User: How can a small protein grip a site that mixes greasy side chains, charged loops and a strand's backbone hydrogen-bonding groups? My target is the UPF0227 protein YcfP from Gammaproteobacteria, and my design is a 63-residue minibinder.

Target: MIIYLHGFDSNSPGNHEKVLQLQFIDPDVRLISYSTRHPKHDMQHLLKEVDKMLQLNVDERPLICGVGLGGYWAERIGFLCDIRQVIFNPNLFPYENMEGKIDRPEEYADIATKCVTNFREKNRDRCLVILSRNE

Starting binder: SEDGYPTVYSDDIPAVLREIGDEALAREYEDFQARVGSSDEALDFMQVKAILRILEHKEALWQ

Backbone model:
Amino acid sequence: MIIYLHGFDSNSPGNHEKVLQLQFIDPDVRLISYSTRHPKHDMQHLLKEVDKMLQLNVDERPLICGVGLGGYWAERIGFLCDIRQVIFNPNLFPYENMEGKIDRPEEYADIATKCVTNFREKNRDRCLVILSRNE
Amino acid sequence: SEDGYPTVYSDDIPAVLREIGDEALAREYEDFQARVGSSDEALDFMQVKAILRILEHKEALWQ
Repeated sequence: MIIYLHGFDSNSPGNHEKVLQLQFIDPDVRLISYSTRHPKHDMQHLLKEVDKMLQLNVDERPLICGVGLGGYWAERIGFLCDIRQVIFNPNLFPYENMEGKIDRPEEYADIATKCVTNFREKNRDRCLVILSRNE
Repeated sequence: SEDGYPTVYSDDIPAVLREIGDEALAREYEDFQARVGSSDEALDFMQVKAILRILEHKEALWQ
């Protein structure tokens, strides 16, 4: 099972194209649509949907992946749900760069300061970052 | 990287596959990239296949 999280403002048919590409490798691809603009709501929504998928699916080796902002959520939700993560060009510090893009960017800072301390040290062995050089 | 995660550049994937001993997939990845040209920052199926192979190798090192 591959869980796919899209990037910022990416609720288009283009997400379906990504699902079709992933299905070539694993036929069980789960896209989770989320607002990208409401961080606290998005966190609750993603946790609920991922937890539901894990309870209904006994895959020994689930994978969560995402691009950009979806990479941020894939890392965080993957850690909380004990799922290996692969993240593509992720926005790992949205509290530093979402000012002016959404109404309540401070919610990312609240999430970062109120979550598990040192989670990235504990998550190091479950997360792989893929970067493009063509930027 | 700043967070200390293992990081792979997408254009270095064939070299990583060769380092872990999968020359066949490294060639397949290179041939695919040459045929379709530059990929956007989005996923493609050859990139995901290569990454799954790298993850399998990494997980085996912890057994």

Advisor: It has to cover nonpolar surface while giving partners to the polar groups it buries. All structures and binding effects here are computed, not measured in a laboratory.

User: How does a variant with glutamine in place of Tyr5 and tryptophan in place of Tyr9 bind?

Advisor: More weakly than the start, by prediction, so the start remains the incumbent, our best design so far. The binder's loop residue Tyr5 hydrogen-bonds to target Glu75 and Asn123, while its strand residue Tyr9 rests on target Leu131 and Arg133. The variant cannot be placed reliably, so its contacts offer no explanation.

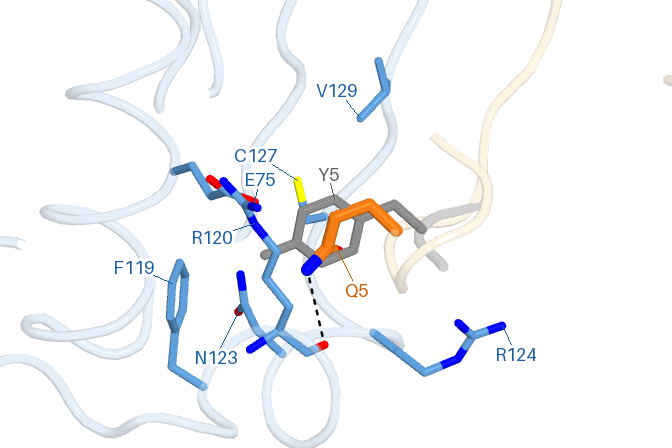
Glutamine in place of Tyr5, old side chain gray and new orange, with target residues including Glu75 and Asn123 in blue. Dashes in these pictures mark polar contacts in a single prediction; the discussion ignores those that don't recur across predictions.

User: Is arginine in place of Leu52 likely to reinforce the interaction?

Advisor: No, predicted binding stays as it is. In the binder's third helix, leucine touches target Ile25 and Leu63. Arginine loses Leu63 but hydrogen-bonds to the backbone of target Phe24, perhaps an even trade.

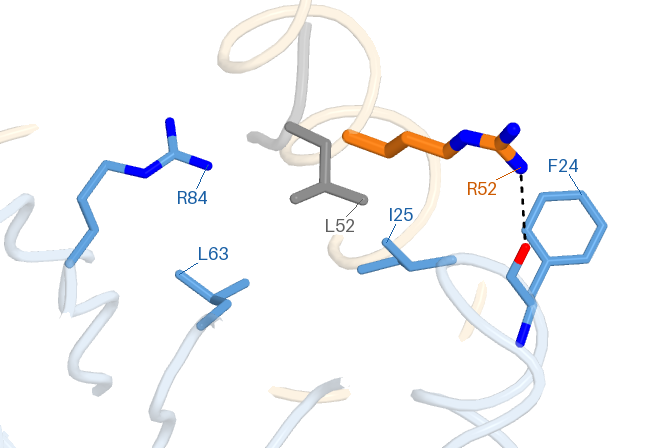
Arginine in place of Leu52, with target Phe24, Ile25 and Leu63.

User: Do proline in place of Glu2 and alanine in place of Asp40 make the binder less effective?

Advisor: No, it is predicted to be more effective, and becomes the incumbent. Binder loop position 2 moves from target Phe93 to Leu131, a suitably nonpolar partner for proline. Position 40 has no lasting target contact either way, but neither change can be credited alone.

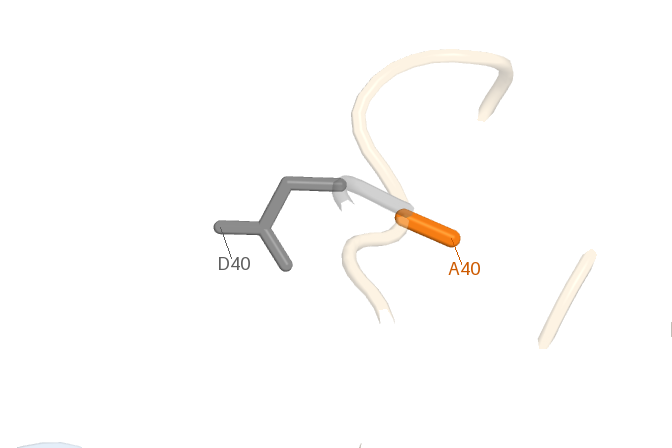
Alanine in place of Asp40, the old binder overlaid on the new pose, with no target residue near enough to draw.

User: How does threonine in place of Asp12, with aspartate in place of Glu59, compare?

Advisor: Modelled binding is weaker. The binder's first helix loses a salt bridge to target Arg133, although Asp59 gains bridges to target Arg61 and Arg84. Binder Phe45 also loses contacts, so the cause is unclear.

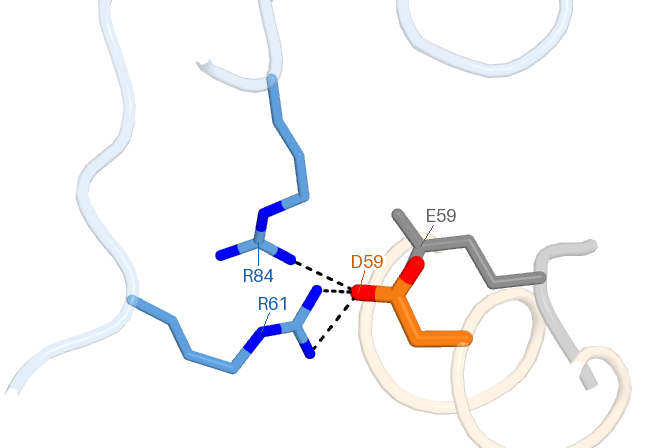
Aspartate in place of Glu59, with target Arg61 and Arg84.

User: Would asparagine in place of Asp12 and leucine in place of Ala42 reinforce binding?

Advisor: No, they are expected to undermine it. The bridge from position 12 to target Arg133 goes, while position 42 keeps its backbone hydrogen bond to target Lys18. Either change could be responsible.

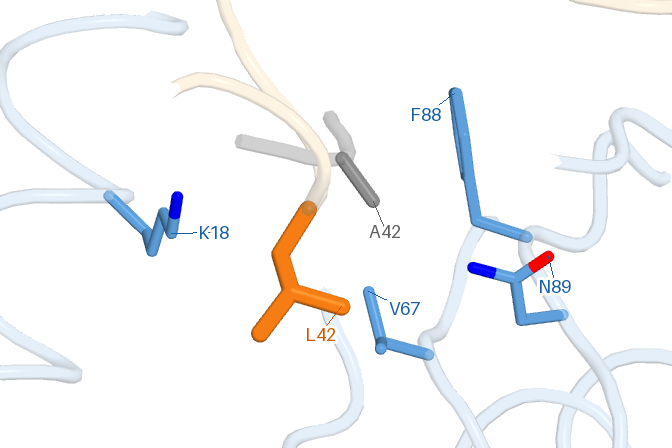
Leucine in place of Ala42, with target Lys18, Val67 and Phe88.

User: Is the binder less effective with lysine in place of Tyr9 and proline in place of Asp11?

Advisor: Yes, far less, by prediction. Lysine only grazes target Leu131, where tyrosine lay, and binder positions 11 and 12 both lose their bridges to target Arg133. Removing a ring and an acid while adding positive charge near that arginine plausibly compounds the damage.

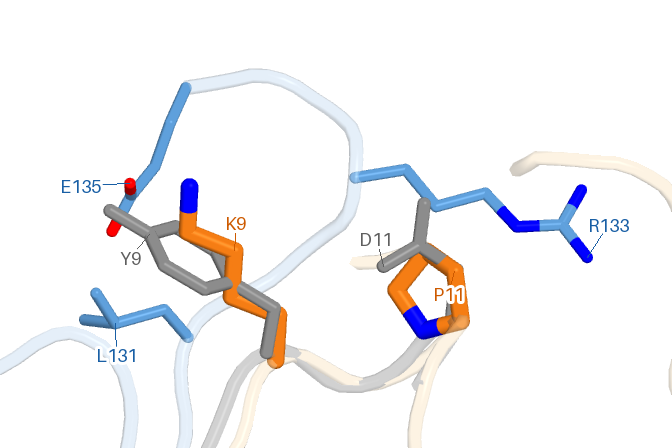
Lysine in place of Tyr9 and proline in place of Asp11, with target Leu131, Arg133 and Glu135.

User: How does the variant with alanine in place of Ile51 bind?

Advisor: More tightly in the model, and it becomes the incumbent. Alanine still touches target Val86 and Ile130, while binder Val48 gains target Phe88 and binder Ile54 gains target Leu128. The smaller side chain may let the third helix settle closer.

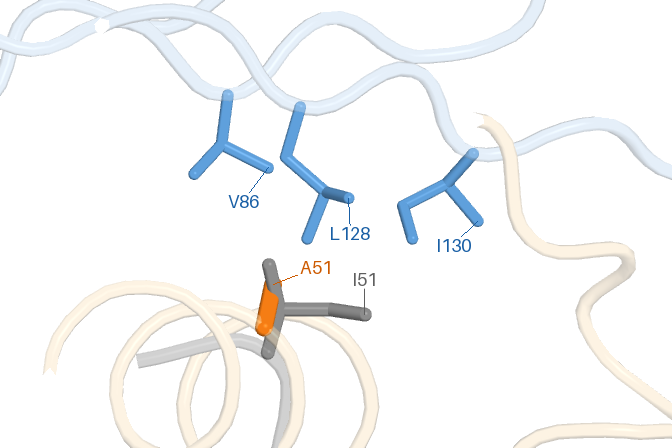
Alanine in place of Ile51, with target Val86, Leu128 and Ile130.

User: Are glutamine in place of Ile13 and arginine in place of Ile54 likely to strengthen the interaction?

Advisor: No, computed binding is about the same. They retain the isoleucines' contacts with target Ile130 and Leu128 respectively, possibly through their own carbon chains.

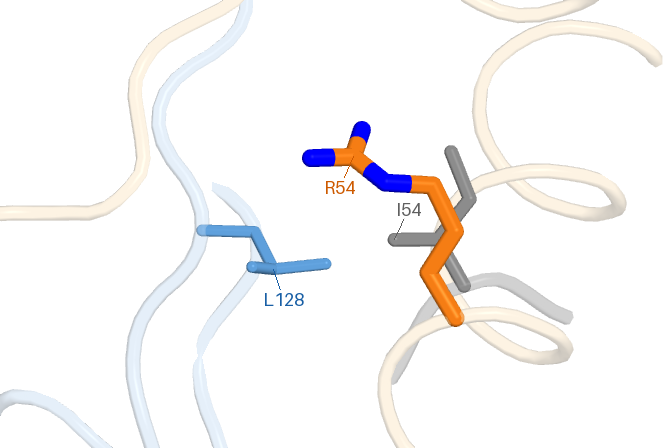
Arginine in place of Ile54, with target Leu128.

User: Do valine in place of Leu52 and threonine in place of Leu55 impair the binder?

Advisor: No, it is predicted to be about equally effective. The shorter valine scarcely reaches target Leu63, suggesting that contact is dispensable, and position 55 only skims the target before and after.

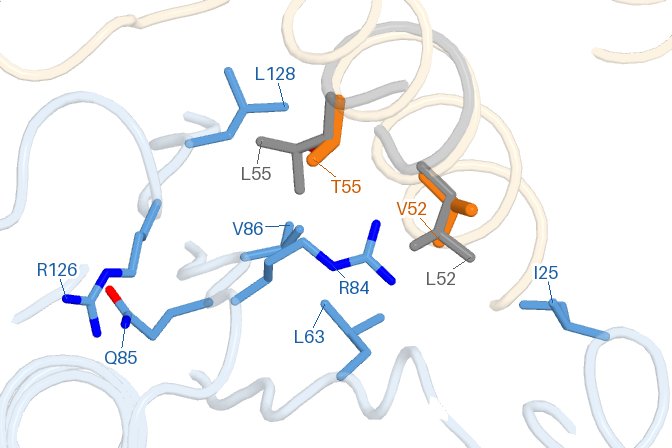
Valine in place of Leu52 and threonine in place of Leu55, with target Leu63, Arg84, Val86 and Leu128.

User: How does isoleucine in place of Lys58 compare with the incumbent?

Advisor: It is modelled to bind much the same. Lysine has no consistent target partner, and isoleucine merely brushes target Leu128, probably burying little surface.

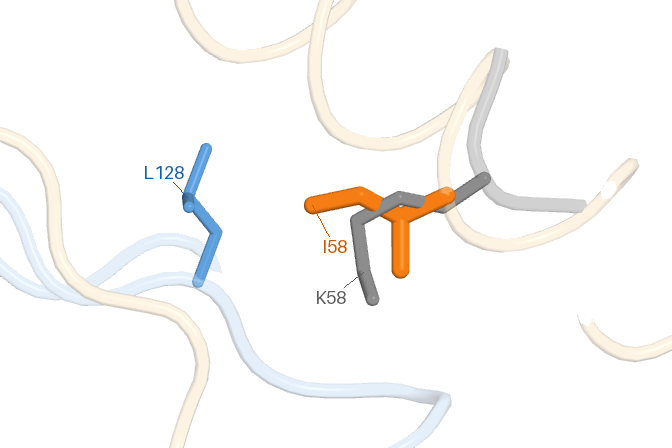
Isoleucine in place of Lys58, with target Leu128.

User: Would phenylalanine in place of Asp44, together with isoleucine in place of Lys58, reinforce binding?

Advisor: Yes, by prediction, and both carry forward. Aspartate hardly reached target Gln21, whereas the ring nestles among target Tyr4, Lys18, Gln21, Leu22 and Phe88, and a backbone hydrogen bond forms to Gln21. Since Ile58 alone made little difference, filling this largely nonpolar pocket probably explains the gain.

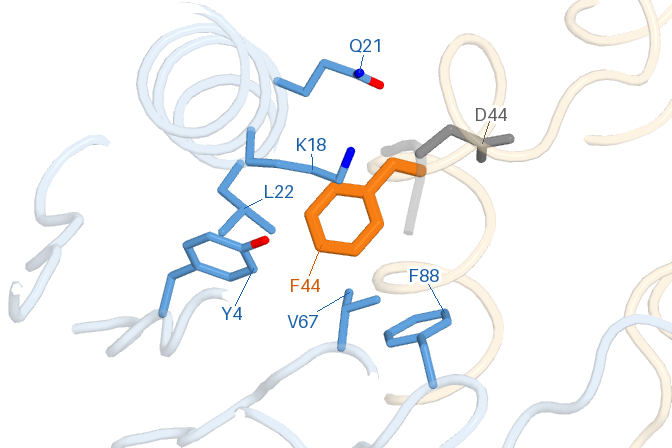
Phenylalanine in place of Asp44, with target Tyr4, Lys18, Gln21, Leu22 and Phe88.

User: Does glycine in place of Phe45 make the binder less effective?

Advisor: No, more effective in the model, giving a new incumbent. The backbone hydrogen bond to target Gln21 survives, but the ring's packing against target Gln21, Phe24 and Ile25 disappears. The contacts do not explain this gain.

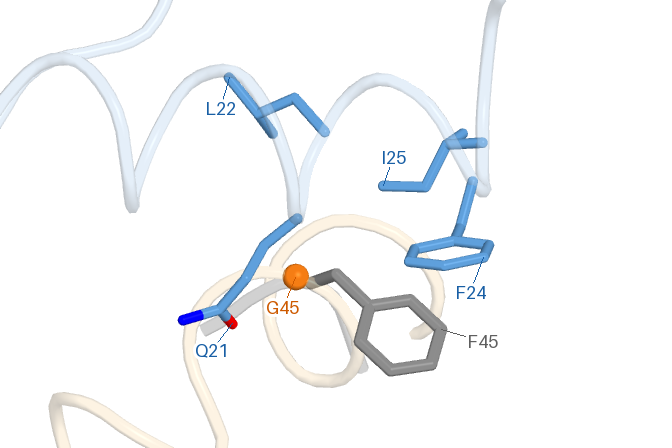
Glycine in place of Phe45, with target Gln21, Phe24 and Ile25.

User: How does the variant with serine in place of Trp62 bind?

Advisor: About as the incumbent does, by prediction. Near the binder's end, serine keeps contact with target Asp125 and adds a hydrogen bond to it, so the large ring seems unnecessary.

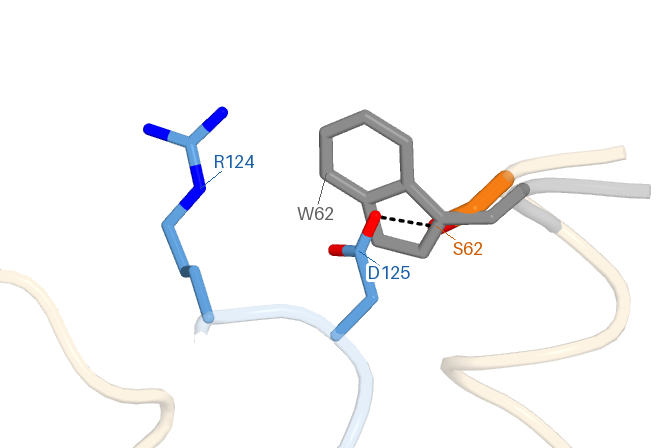
Serine in place of Trp62, with target Arg124 and Asp125.

User: Is arginine in place of Glu59 likely to reinforce the interaction?

Advisor: No, expected binding hardly moves. Salt bridges to target Arg61 and Arg84 give way to packing against Arg84 and Asp125 and a hydrogen bond to the latter's backbone, which may compensate.

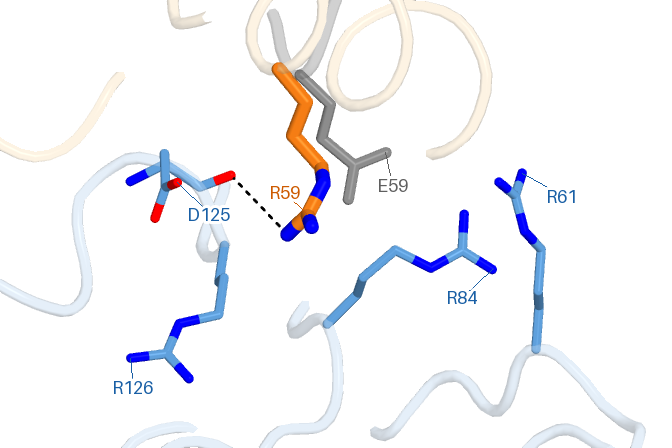
Arginine in place of Glu59, with target Arg61, Arg84 and Asp125.

User: Do tryptophan in place of Gln47 and tryptophan in place of Glu59 reduce effectiveness?

Advisor: Yes, predicted binding is weaker. Binder position 47 keeps target Phe88 and adds Ile130, but position 59 loses its bridges and only grazes target Asp125. That unreplaced polar contact, or bulk at 47, could be the cost.

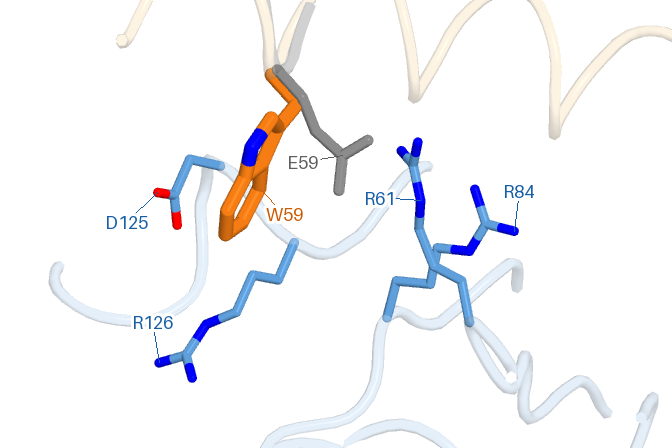
Tryptophan in place of Glu59, with target Arg61, Arg84 and Asp125.

User: How does methionine in place of Asp12 compare?

Advisor: Computed binding is about the same, despite losing the bridge to target Arg133. That bridge alone may therefore not explain the earlier setbacks involving position 12.

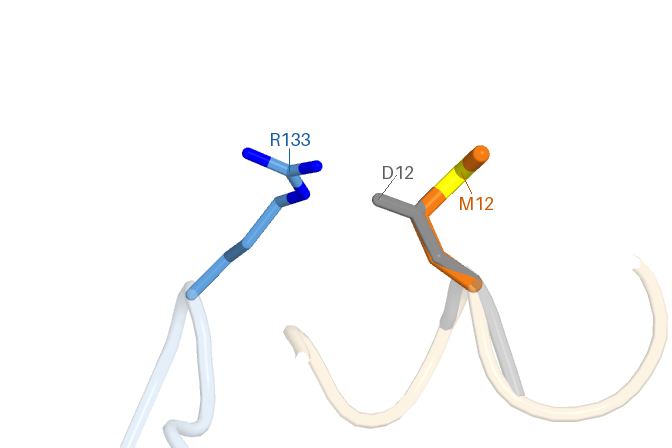
Methionine in place of Asp12, with target Arg133.

User: Would phenylalanine in place of Tyr9 and asparagine in place of Leu52 strengthen binding?

Advisor: No, they are predicted to leave it as is. Phenylalanine still covers target Leu131 and Arg133, suggesting tyrosine's hydroxyl is dispensable. Asparagine keeps target Leu63 and hydrogen-bonds to target Arg84.

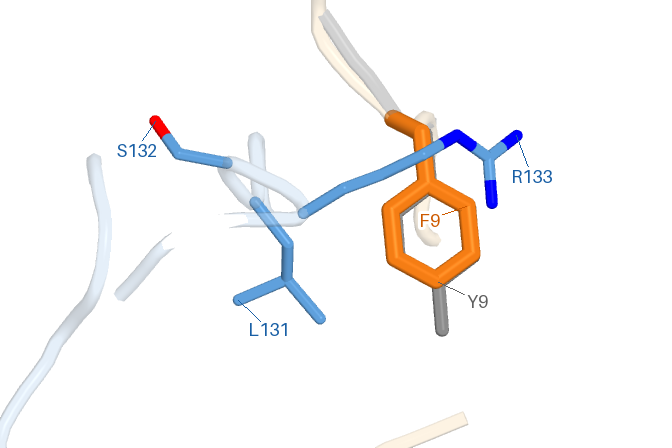
Phenylalanine in place of Tyr9, with target Leu131, Ser132 and Arg133.

User: Is the binder less effective with phenylalanine in place of Asp3 and arginine in place of Ser10?

Advisor: No, about equally effective in the model. Phenylalanine picks up target Leu92, and arginine hydrogen-bonds to target Ser132. These may offset the bridges lost from binder Asp3 to target Arg120 and from binder Asp11 to target Arg133.

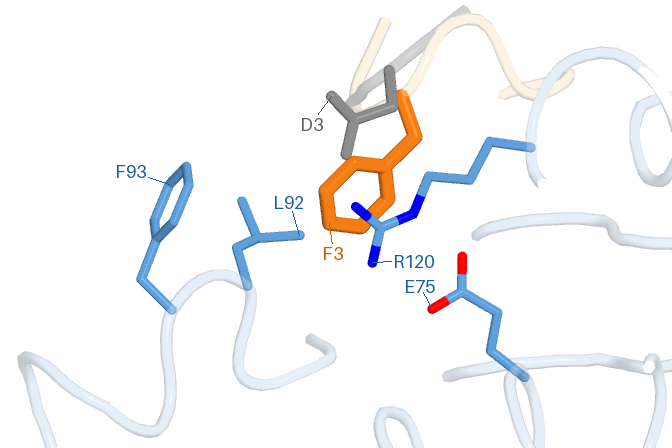
Phenylalanine in place of Asp3, with target Leu92, Phe93 and Arg120.

User: How does a variant with methionine in place of Val8 and arginine in place of Phe44 bind?

Advisor: More weakly, by prediction. Methionine preserves the backbone pairing with target Val129 and Leu131. Arginine bridges to target Glu135 but loses Lys18 and Leu22, and binder contacts with target Arg133 also thin out. A charge may suit the pocket poorly, though neither change is isolated.

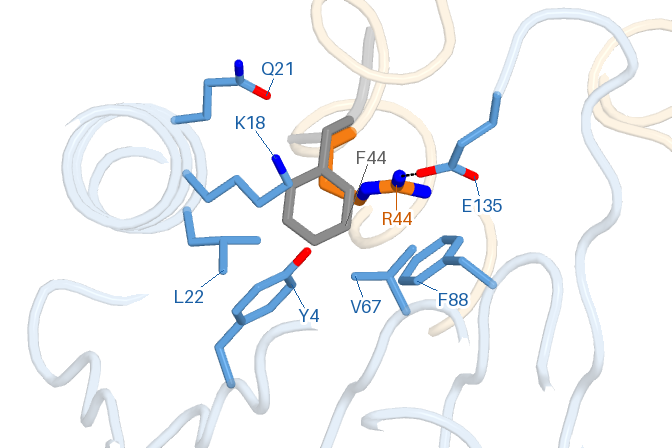
Arginine in place of Phe44, with target Tyr4, Leu22, Phe88 and Glu135.

User: Which design is best overall?

Advisor: The incumbent carrying Pro2, Ala40, Phe44, Gly45, Ala51 and Ile58, which is predicted to bind far better than the start.

Its sequence: SPDGYPTVYSDDIPAVLREIGDEALAREYEDFQARVGSSAEALFGMQVKAALRILEHIEALWQ

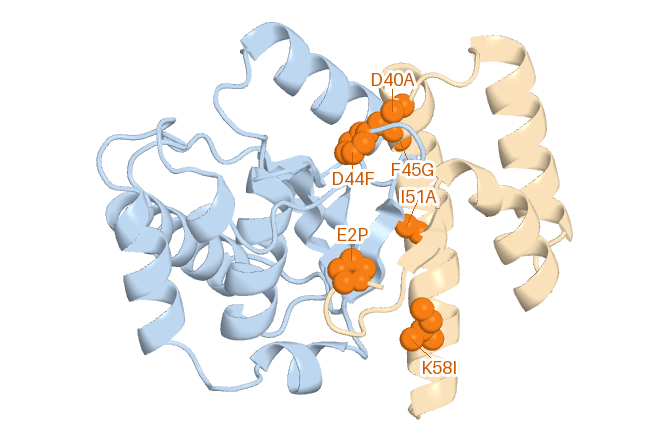
The final complex, target pale blue and binder pale orange, with side chains that differ from the start as orange spheres.

User: What does this target want from a binder?

Advisor: The predictions favor backbone pairing of binder positions 6, 8 and 10 with target Val129 and Leu131, flanked by Tyr5 and an aromatic ring at 9, with Asp11 facing target Arg133. Those side chains were changed only in pairs, so their individual importance is inferred.

On the third helix, they favor phenylalanine at 44, in the pocket by target Tyr4, Leu22 and Phe88, with small residues at 45 and 51. Binder positions 52, 54, 55, 58 and 62 tolerate different chemistry, and the salt bridges at 12 and 59 can each be given up with some replacements.

They argue against dropping the ring at 9 together with the acid at 11, against paired tryptophans at 47 and 59, and probably against a charged residue at 44.